Design review of a minibinder against a bacterial SRPBCC family protein

The site on this bacterial SRPBCC family protein poses a problem of mixed chemistry. Phenylalanine and leucine side chains lie among loop backbone, amides and charged groups, so a binder has to cover nonpolar surface without stranding the polar atoms around it. Every structure and every effect on binding described here is computed rather than measured.

The target sequence is: MATIQREFDVPAAADAVWAALRDFGAVQALAPGFVTGCSLEESGTVRVVSFFNGLQVRERLVTLDEAARRIVYTASGGRTTHHNASVVVLPLAADSCRFVWTTDFLPDALAPAMAQMMDLGAQAMRSALTPPPR

The starting binder, 81 residues long, is: GKYNFEEESESIEDPPANDVRGMPGLTKAQRKQLSNAKTADEVIRLLDKFVDQSKKMTDAEKKTWKMFIRSKVYRDWLESQ

Here is the predicted structure of the unmutated complex.
């Protein structure tokens, strides 16, 4: 399967989660322990992202849609021959939202590795986006 | 590097299950222990212990590494060796 999606609910306002996501260069703070480094290139439209295992990829911003709370990026320098990823933040209540992360990629054979990386990323992001107990 | 357990596969069909090469702070002695392990269970047990012992990782990095080494994908790769 060339498409993998992970989703989770966050007990925080959609705008708070979106503020963290829309800052393209701040992905290390978004996914601590999974992302171990990030630098910006090309006037902030490309991020060079380092991961916990030493992998480094270049991610290019494709879309930043404020009205939809949707960000789209494409990665190169890894094993994919085609990659497009999106995150959308869907409000559920005043202090609750749903984080939906989708990756479309080729070749299909990378699906187990992609799923594993997305599980690790989703865990890190859910933890970072969850506010401390009241 | 010198303690390469296995290079990450360039084959499209292989998952990147050998990413432990990038684990910070593995010593020469620890890499030798891993090389001598005979089962996937032993490799995973040793790696879990080494993550706990690491002085080179943040708590968040330790959590990510533990989740990785405990994954089905990593175990399946080890068992295919």
């Amino acid at each position: 399967m060339a498409t993998i999606q992970r989703e989770f609910d966050v007990p925080a306002a959609a705008d708070a989660v979106w503020a963290a996501l829309r800052d393209f260069g701040a992905v290390q703070a978004l996914a601590p322990g999974f992302v171990t480094g990030c630098s910006l290139e090309e006037s902030g439209t490309v991020r060079v992202v380092s991961f916990f295992n030493g992998l480094q990829v270049r991610e290019r911003l494709v879309t930043l849609d404020e009205a939809a709370r949707r960000i789209v990026y494409t990665a190169s320098g890894g094993r994919t021959t085609h990659h497009n990823a999106s995150v959308v933040v869907l409000p559920l209540a005043a202090d609750s939202c749903r984080f939906v992360w989708t990756t479309d990629f080729l070749p299909d054979a990378l699906a187990p590795a992609m799923a594993q990386m997305m599980d690790l990323g989703a865990q890190a992001m859910r933890s970072a986006l969850t506010p401390p107990p009241r | 590097g010198k303690y390469n357990f296995e290079e990450e596969s360039e084959s499209i069909e292989d998952p990147p299950a050998n990413d432990v090469r990038g684990m910070p702070g593995l010593t020469k002695a620890q890499r030798k222990q891993l090389s001598n392990a005979k089962t996937a269970d032993e490799v995973i047990r040793l790696l879990d212990k080494f993550v706990d012992q690491s002085k080179k990782m943040t708590d968040a990095e330790k959590k990510t590494w533990k989740m990785f080494i405990r994954s089905k994908v990593y175990r399946d790769w080890l068992e295919s060796q």

The starting binder relies mainly on its fourth helix, where T64, W65, M67 and F68 meet the target surface around F52 and L120. Each variant is built on the running best, initially this design, and its substitutions carry forward only if it takes over that role.

The first variant changes P to F at position 16 and N to D at position 18, both in the binder's first helix. P16 grazes target R79, and N18 has no steady partner. Placed in the running best, the pair leaves predicted binding about where it was. F16 rests against target A113 and D18 brushes target N53, apparently too little to matter.

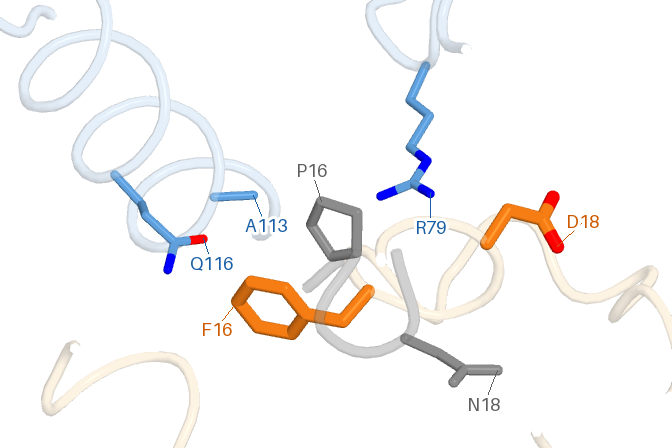
P to F at 16 and N to D at 18 near target R79, A113 and Q116, with old side chains gray, new ones orange and target residues blue. Throughout, dashed lines are the polar contacts of just the one model drawn; the description keeps to bonds found in a majority of the models.

P to F at position 16 is next paired with Q to R at position 81, the binder's terminal residue, which has no lasting target contact. This pair seems not to matter for modelled binding. Neither new side chain holds the target steadily, although binder P15 settles against target R79. A ring at 16 therefore does not guarantee a contact.

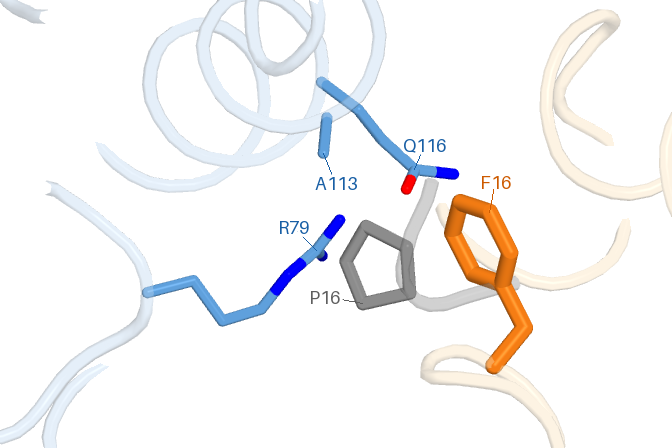
P to F at 16, with target R79, A113 and Q116.

Another variant takes P to R at position 15 in the first helix and K to R at position 63 in the fourth. P15 skims target R79 and A113, while K63 lies against target Q123 and hydrogen bonds to it. The bottom line is essentially unaffected predicted binding. R15 only brushes target N53, L55, R79 and M117, and R63 lets go of Q123, suggesting that this hydrogen bond is dispensable.

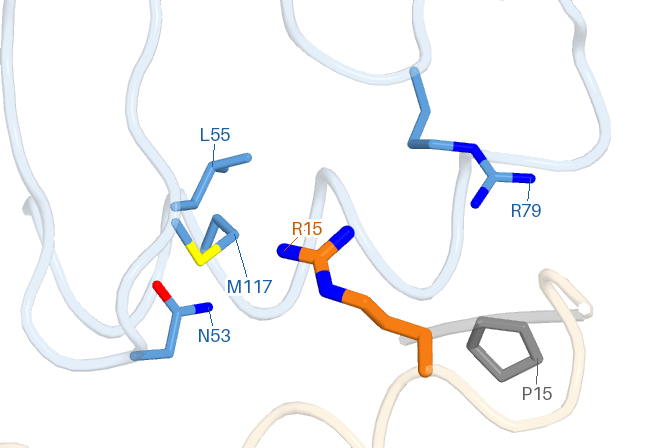
P to R at 15, with target N53, L55, R79 and M117 and the old binder overlaid on the new pose.

P to E at position 16 comes with E to K at position 61, replacing the proline near target R79 and a fourth-helix glutamate that lies against target G33 and T36. Were the binder to take on both, the expected result would be a large loss of binding. The binder sits differently: E16 meets target L55, G78 and R79 and hydrogen bonds to the backbone of R79 and T80, while K61 just reaches target G54. The charge reversal at 61 may unseat the helix, or E16 may draw the binder elsewhere.

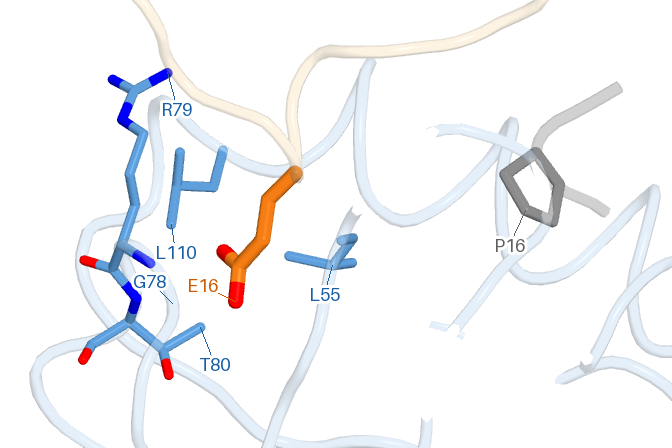
P to E at 16, with target L55, G78, R79 and T80 and the old binder overlaid on the new pose.

P to V at position 15 and P to F at position 16 replace adjacent prolines that touch target R79 only lightly. In simulations of the complex, this variant is predicted to bind more favorably, and it becomes the running best. V15 presses on R79, and F16 covers target P112, A113 and Q116. Elsewhere, binder I12 reaches target L110, binder D19 forms a salt bridge with R79, and binder W65 hydrogen bonds to the backbone of target F52. Since F16 brings no gain in the variants that retain P15, removing both rigid prolines plausibly lets the segment settle, though V15 is not tested alone.

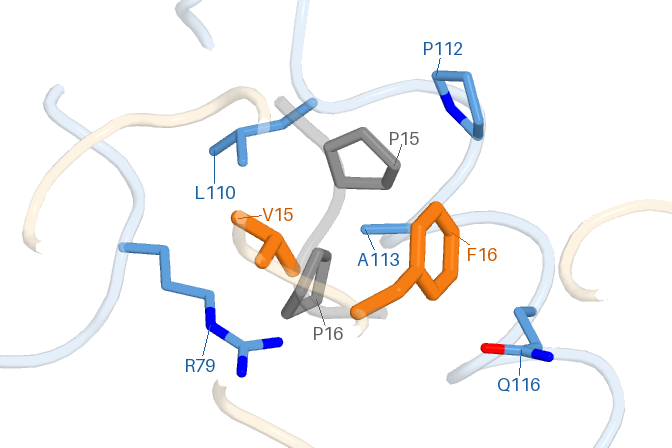
P to V at 15 and P to F at 16, with target R79, L110, P112, A113 and Q116.

In the fourth helix, T to S at position 64 accompanies F to Y at position 68. T64 fits against target G33, F34, F52 and L120 and hydrogen bonds to the G33 backbone, while F68 contacts F52, Q116 and L120. Introduced into the running best, the pair shifts predicted binding unfavorably. S64 keeps the hydrogen bond but packs only against F52, whereas Y68 retains the old ring's contacts. Loss of the threonine methyl is a likely cause, though the tyrosine hydroxyl could also be costly to bury.

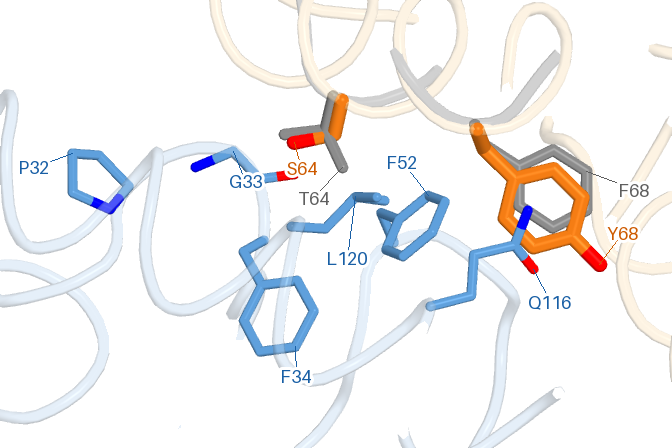
T to S at 64 and F to Y at 68, with target G33, F34, F52, Q116 and L120.

T to V at position 64 alters the same threonine, alongside M to Q at position 67, whose methionine lies along target D119, L120 and Q123. These substitutions appear to make little difference to computed binding. V64 loses the hydrogen bond but keeps all the packing, and Q67 hydrogen bonds to the D119 backbone while staying against L120 and Q123. Valine shares threonine's branched shape, so shape probably matters more at 64 than the hydroxyl does.

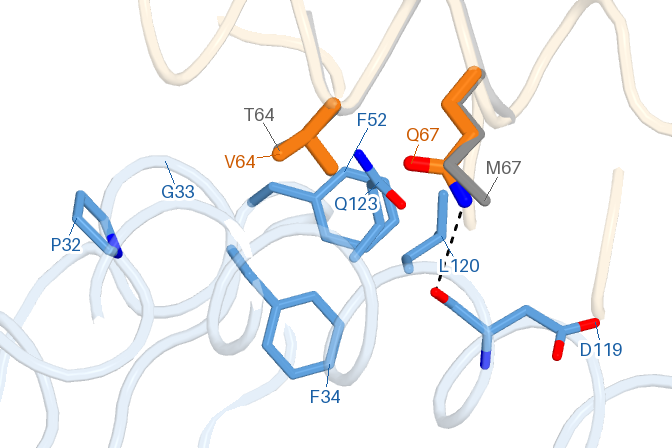
T to V at 64 and M to Q at 67, with target G33, F34, F52, D119, L120 and Q123.

In the first helix, F to Y at position 16 joins D to L at position 19. F16 covers target P112, A113 and Q116, and D19 hydrogen bonds to target N53 besides pairing with R79. The verdict is poorer predicted binding. Y16 contacts P112 and A113 and hydrogen bonds to their backbone, while L19 merely leans on N53. Binder F68 loses its packing with target F52 and its backbone hydrogen bond to Q116, and binder V73 leaves Q116. The new bonds apparently cannot repay these losses and that of the salt bridge.

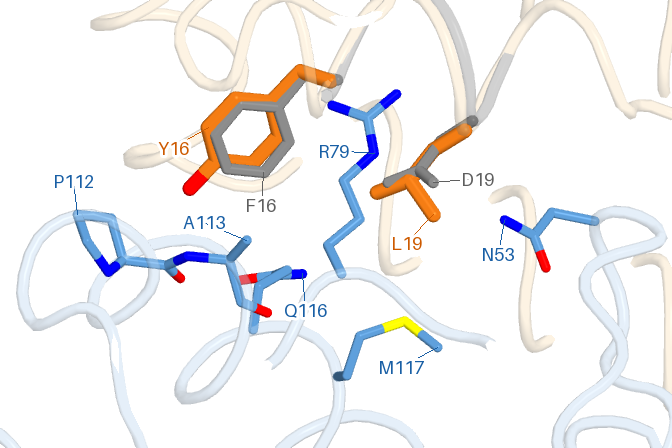
F to Y at 16 and D to L at 19, with target N53, R79, P112, A113 and Q116.

A to E at position 60 and F to D at position 68 replace fourth-helix residues that touch, respectively, target P32 and the patch around target F52 and L120. With both in place, the predicted result would be a severe loss of binding. No reliable pose emerges, so new contacts cannot be read. A carboxylate facing that nonpolar patch should be costly, but E60 may contribute too.

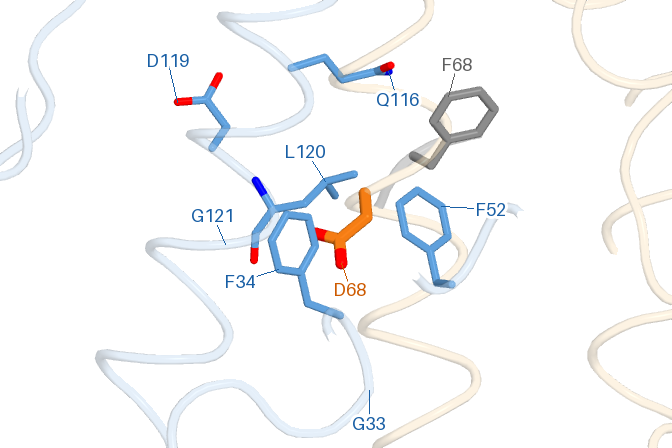
F to D at 68, overlaid on the earlier design's pose, with target F34, F52, Q116, D119 and L120.

A to V at position 60 and E to K at position 61 alter the residues resting on target P32, G33 and T36. In simulations, this variant is predicted to bind far less favorably than the running best. Its placement is too uncertain to assign contacts. Both variants carrying K61 fare very badly, which casts suspicion on the lysine, although valine might also crowd P32.

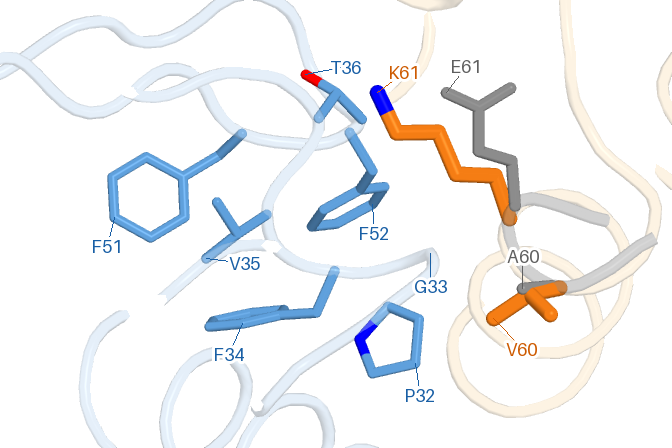
A to V at 60 and E to K at 61, overlaid on the earlier design's pose, with target P32, G33 and T36.

F to Q at position 68 replaces the ring against target F52 and L120, while V to W at position 73 enlarges a fifth-helix residue touching target P112 and Q116. Together they move modelled binding in an unfavorable direction. Q68 still reaches F52 and L120 and hydrogen bonds to Q116, and W73 adds target A113. However, binder F16 loses P112 and binder D19 loses its salt bridge. Tryptophan may compete with F16 for space, and glutamine may be a poorer cover for nonpolar surface.

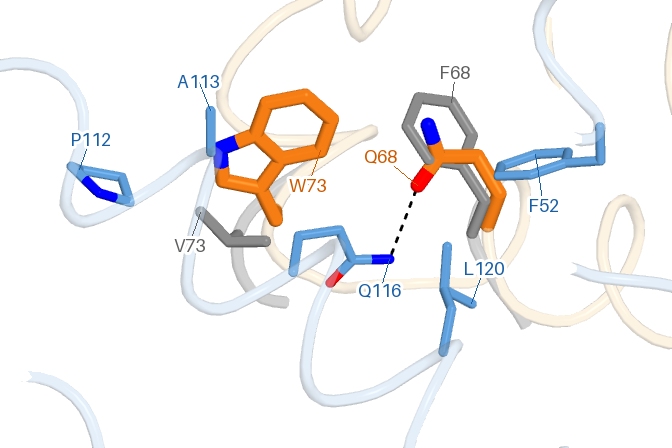
F to Q at 68 and V to W at 73, with target F52, P112, A113, Q116 and L120.

G to H at position 22 is combined with S to R at position 35. G22, in the first helix, grazes target F52, N53 and G54, and S35, in the second, has no stable target contact. The pair seems neutral for predicted binding. H22 settles against N53 and G54, and R35 finds no partner. Binder W65 loses its hydrogen bond to F52 and binder V73 leaves target Q116, so gains and losses may cancel.

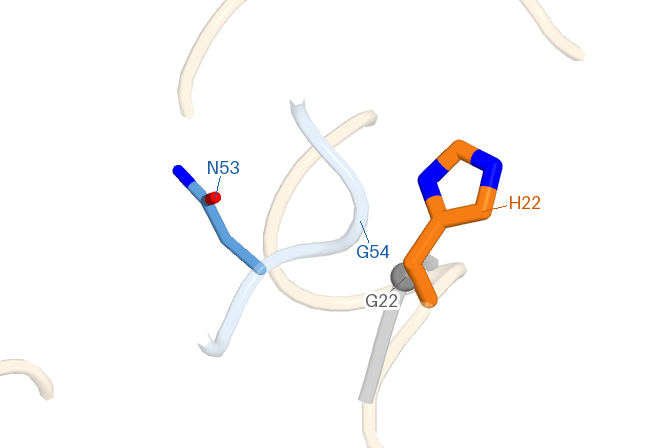
G to H at 22, with target N53 and G54.

T to S at position 58 comes with Y to F at position 74. T58 is a loop residue with no steady hold on the target, and Y74, in the fifth helix, brushes target Q116. The bottom line is improved predicted binding, and this variant becomes the running best. S58 still has no partner and F74 still only brushes Q116, so the contacts do not explain the gain.

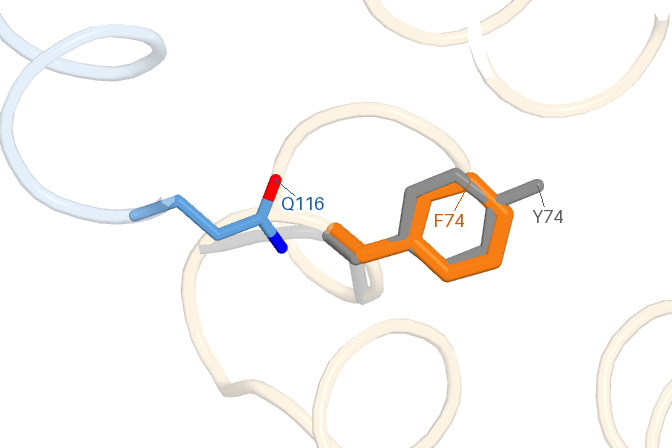
Y to F at 74, with target Q116.

D to E at position 19 lengthens the side chain linking target N53 and R79, and G to H at position 22 again replaces the glycine near N53. Were the binder to adopt both, it would be expected to bind far more weakly. E19 keeps its hydrogen bond to N53 but loses the salt bridge, and H22 scarcely reaches N53. Binder V15 moves from R79 to target A113, and the backbone of binder E10 hydrogen bonds to R79. H22 is tolerated in an earlier background, so the longer acid is the likelier cause.

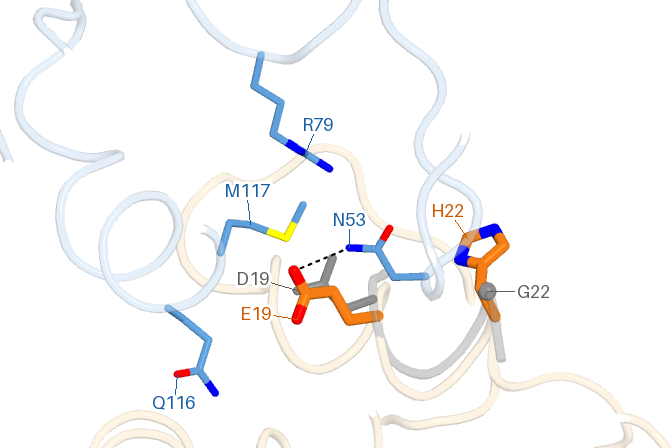
D to E at 19 and G to H at 22, with target N53, R79, Q116 and M117.

D to N at position 19 and E to N at position 61 neutralize the acid paired with target R79 and the one against target G33 and T36. The simulated variant is predicted to bind less favorably than the running best. N19 holds target N53 without the salt bridge, and N61 trades its packing for a hydrogen bond to the G33 backbone. The backbone of binder S9 picks up R79, and binder V15 gains target A113. The missing charge pair is a plausible cause, but its effect cannot be separated from the change at 61.

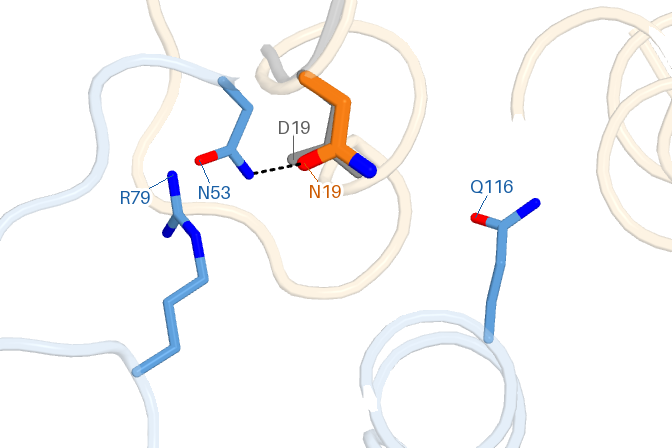
D to N at 19, with target N53, R79 and Q116.

G to Y at position 22 and P to E at position 24, in the following loop, replace residues that both lightly touch target F52. Placed in the running best, they shift predicted binding unfavorably. Y22 lies against target N53 and G54, E24 has no steady contact, and binder W65 loses its hydrogen bond to F52. That bond also disappears in a neutral variant, so the larger ring or the loss of proline's rigidity may matter more.

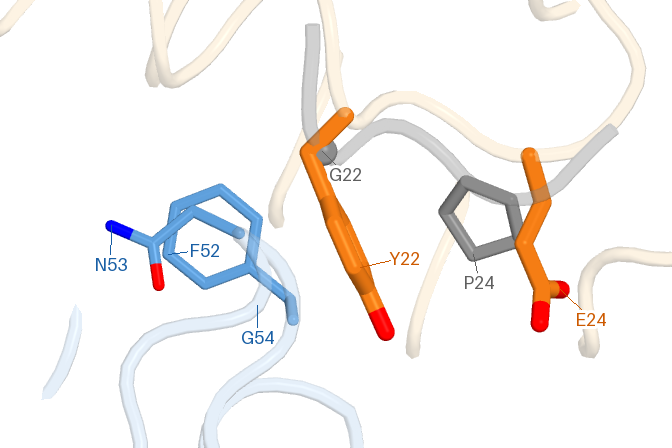
G to Y at 22 and P to E at 24, with target F52, N53 and G54.

F to D at position 16 and K to Y at position 63 replace the ring on target P112, A113 and Q116 and the lysine beside target Q123. The pair seems to hurt modelled binding greatly. The binder adopts another pose, with D16 holding nothing steadily and Y63 grazing target S127. Exchanging a well-seated ring for a charge probably removes an anchor, though Y63 may share the blame.

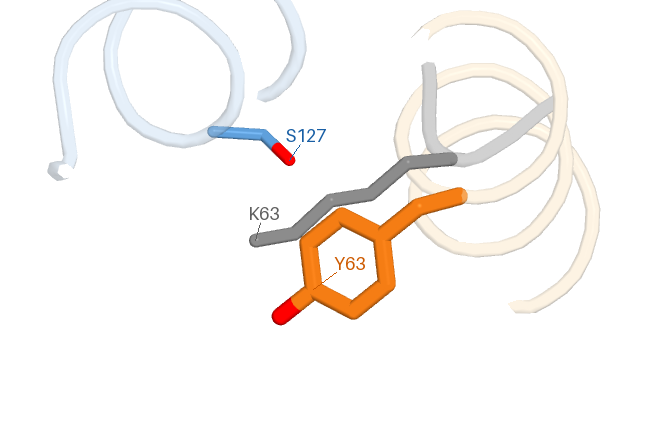
K to Y at 63, with target S127 and the old binder overlaid on the new pose.

The best design overall carries P to V at position 15, P to F at position 16, T to S at position 58 and Y to F at position 74. It is predicted to bind far better than the start, and its interface is modelled with confidence.

Its sequence is: GKYNFEEESESIEDVFANDVRGMPGLTKAQRKQLSNAKTADEVIRLLDKFVDQSKKMSDAEKKTWKMFIRSKVFRDWLESQ

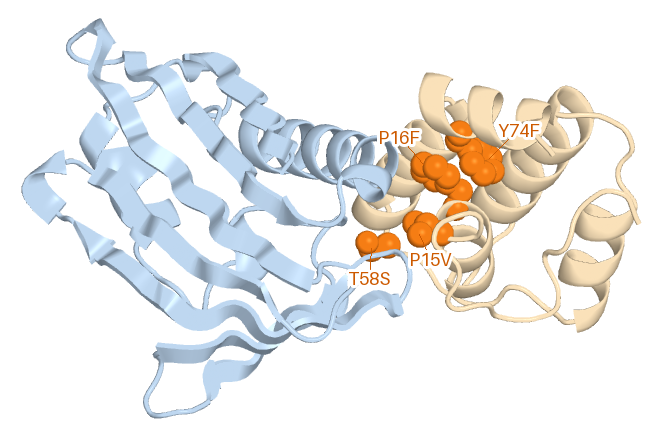
The whole final complex, with the target pale blue, the binder pale orange and side chains that differ from the start as orange spheres.

Because substitutions come in pairs, preferences at single positions remain inferences. The predictions favor a fourth helix that covers target F34, F52 and L120 with a branched threonine or valine at binder position 64 and phenylalanine at 68, supported by W65, a small alanine at 60 and glutamate at 61. Position 67 accepts methionine or glutamine, and 63 lysine or arginine. In the first helix, they favor valine at 15 with phenylalanine at 16, the ring lying on target P112, A113 and Q116, and aspartate at 19, whose length and charge appear suited to target N53 and R79. Binder S58 and F74 are favored together, for reasons unresolved.

The predictions argue against acids at binder positions 16 and 68, lysine at 61 and anything at 19 that gives up the salt bridge. Serine at 64, tyrosine at 22 and extra bulk at 60 or 73 also warrant caution. Added hydrogen bonds repeatedly fail to improve predicted binding when existing packing or the charge pair is lost along the way.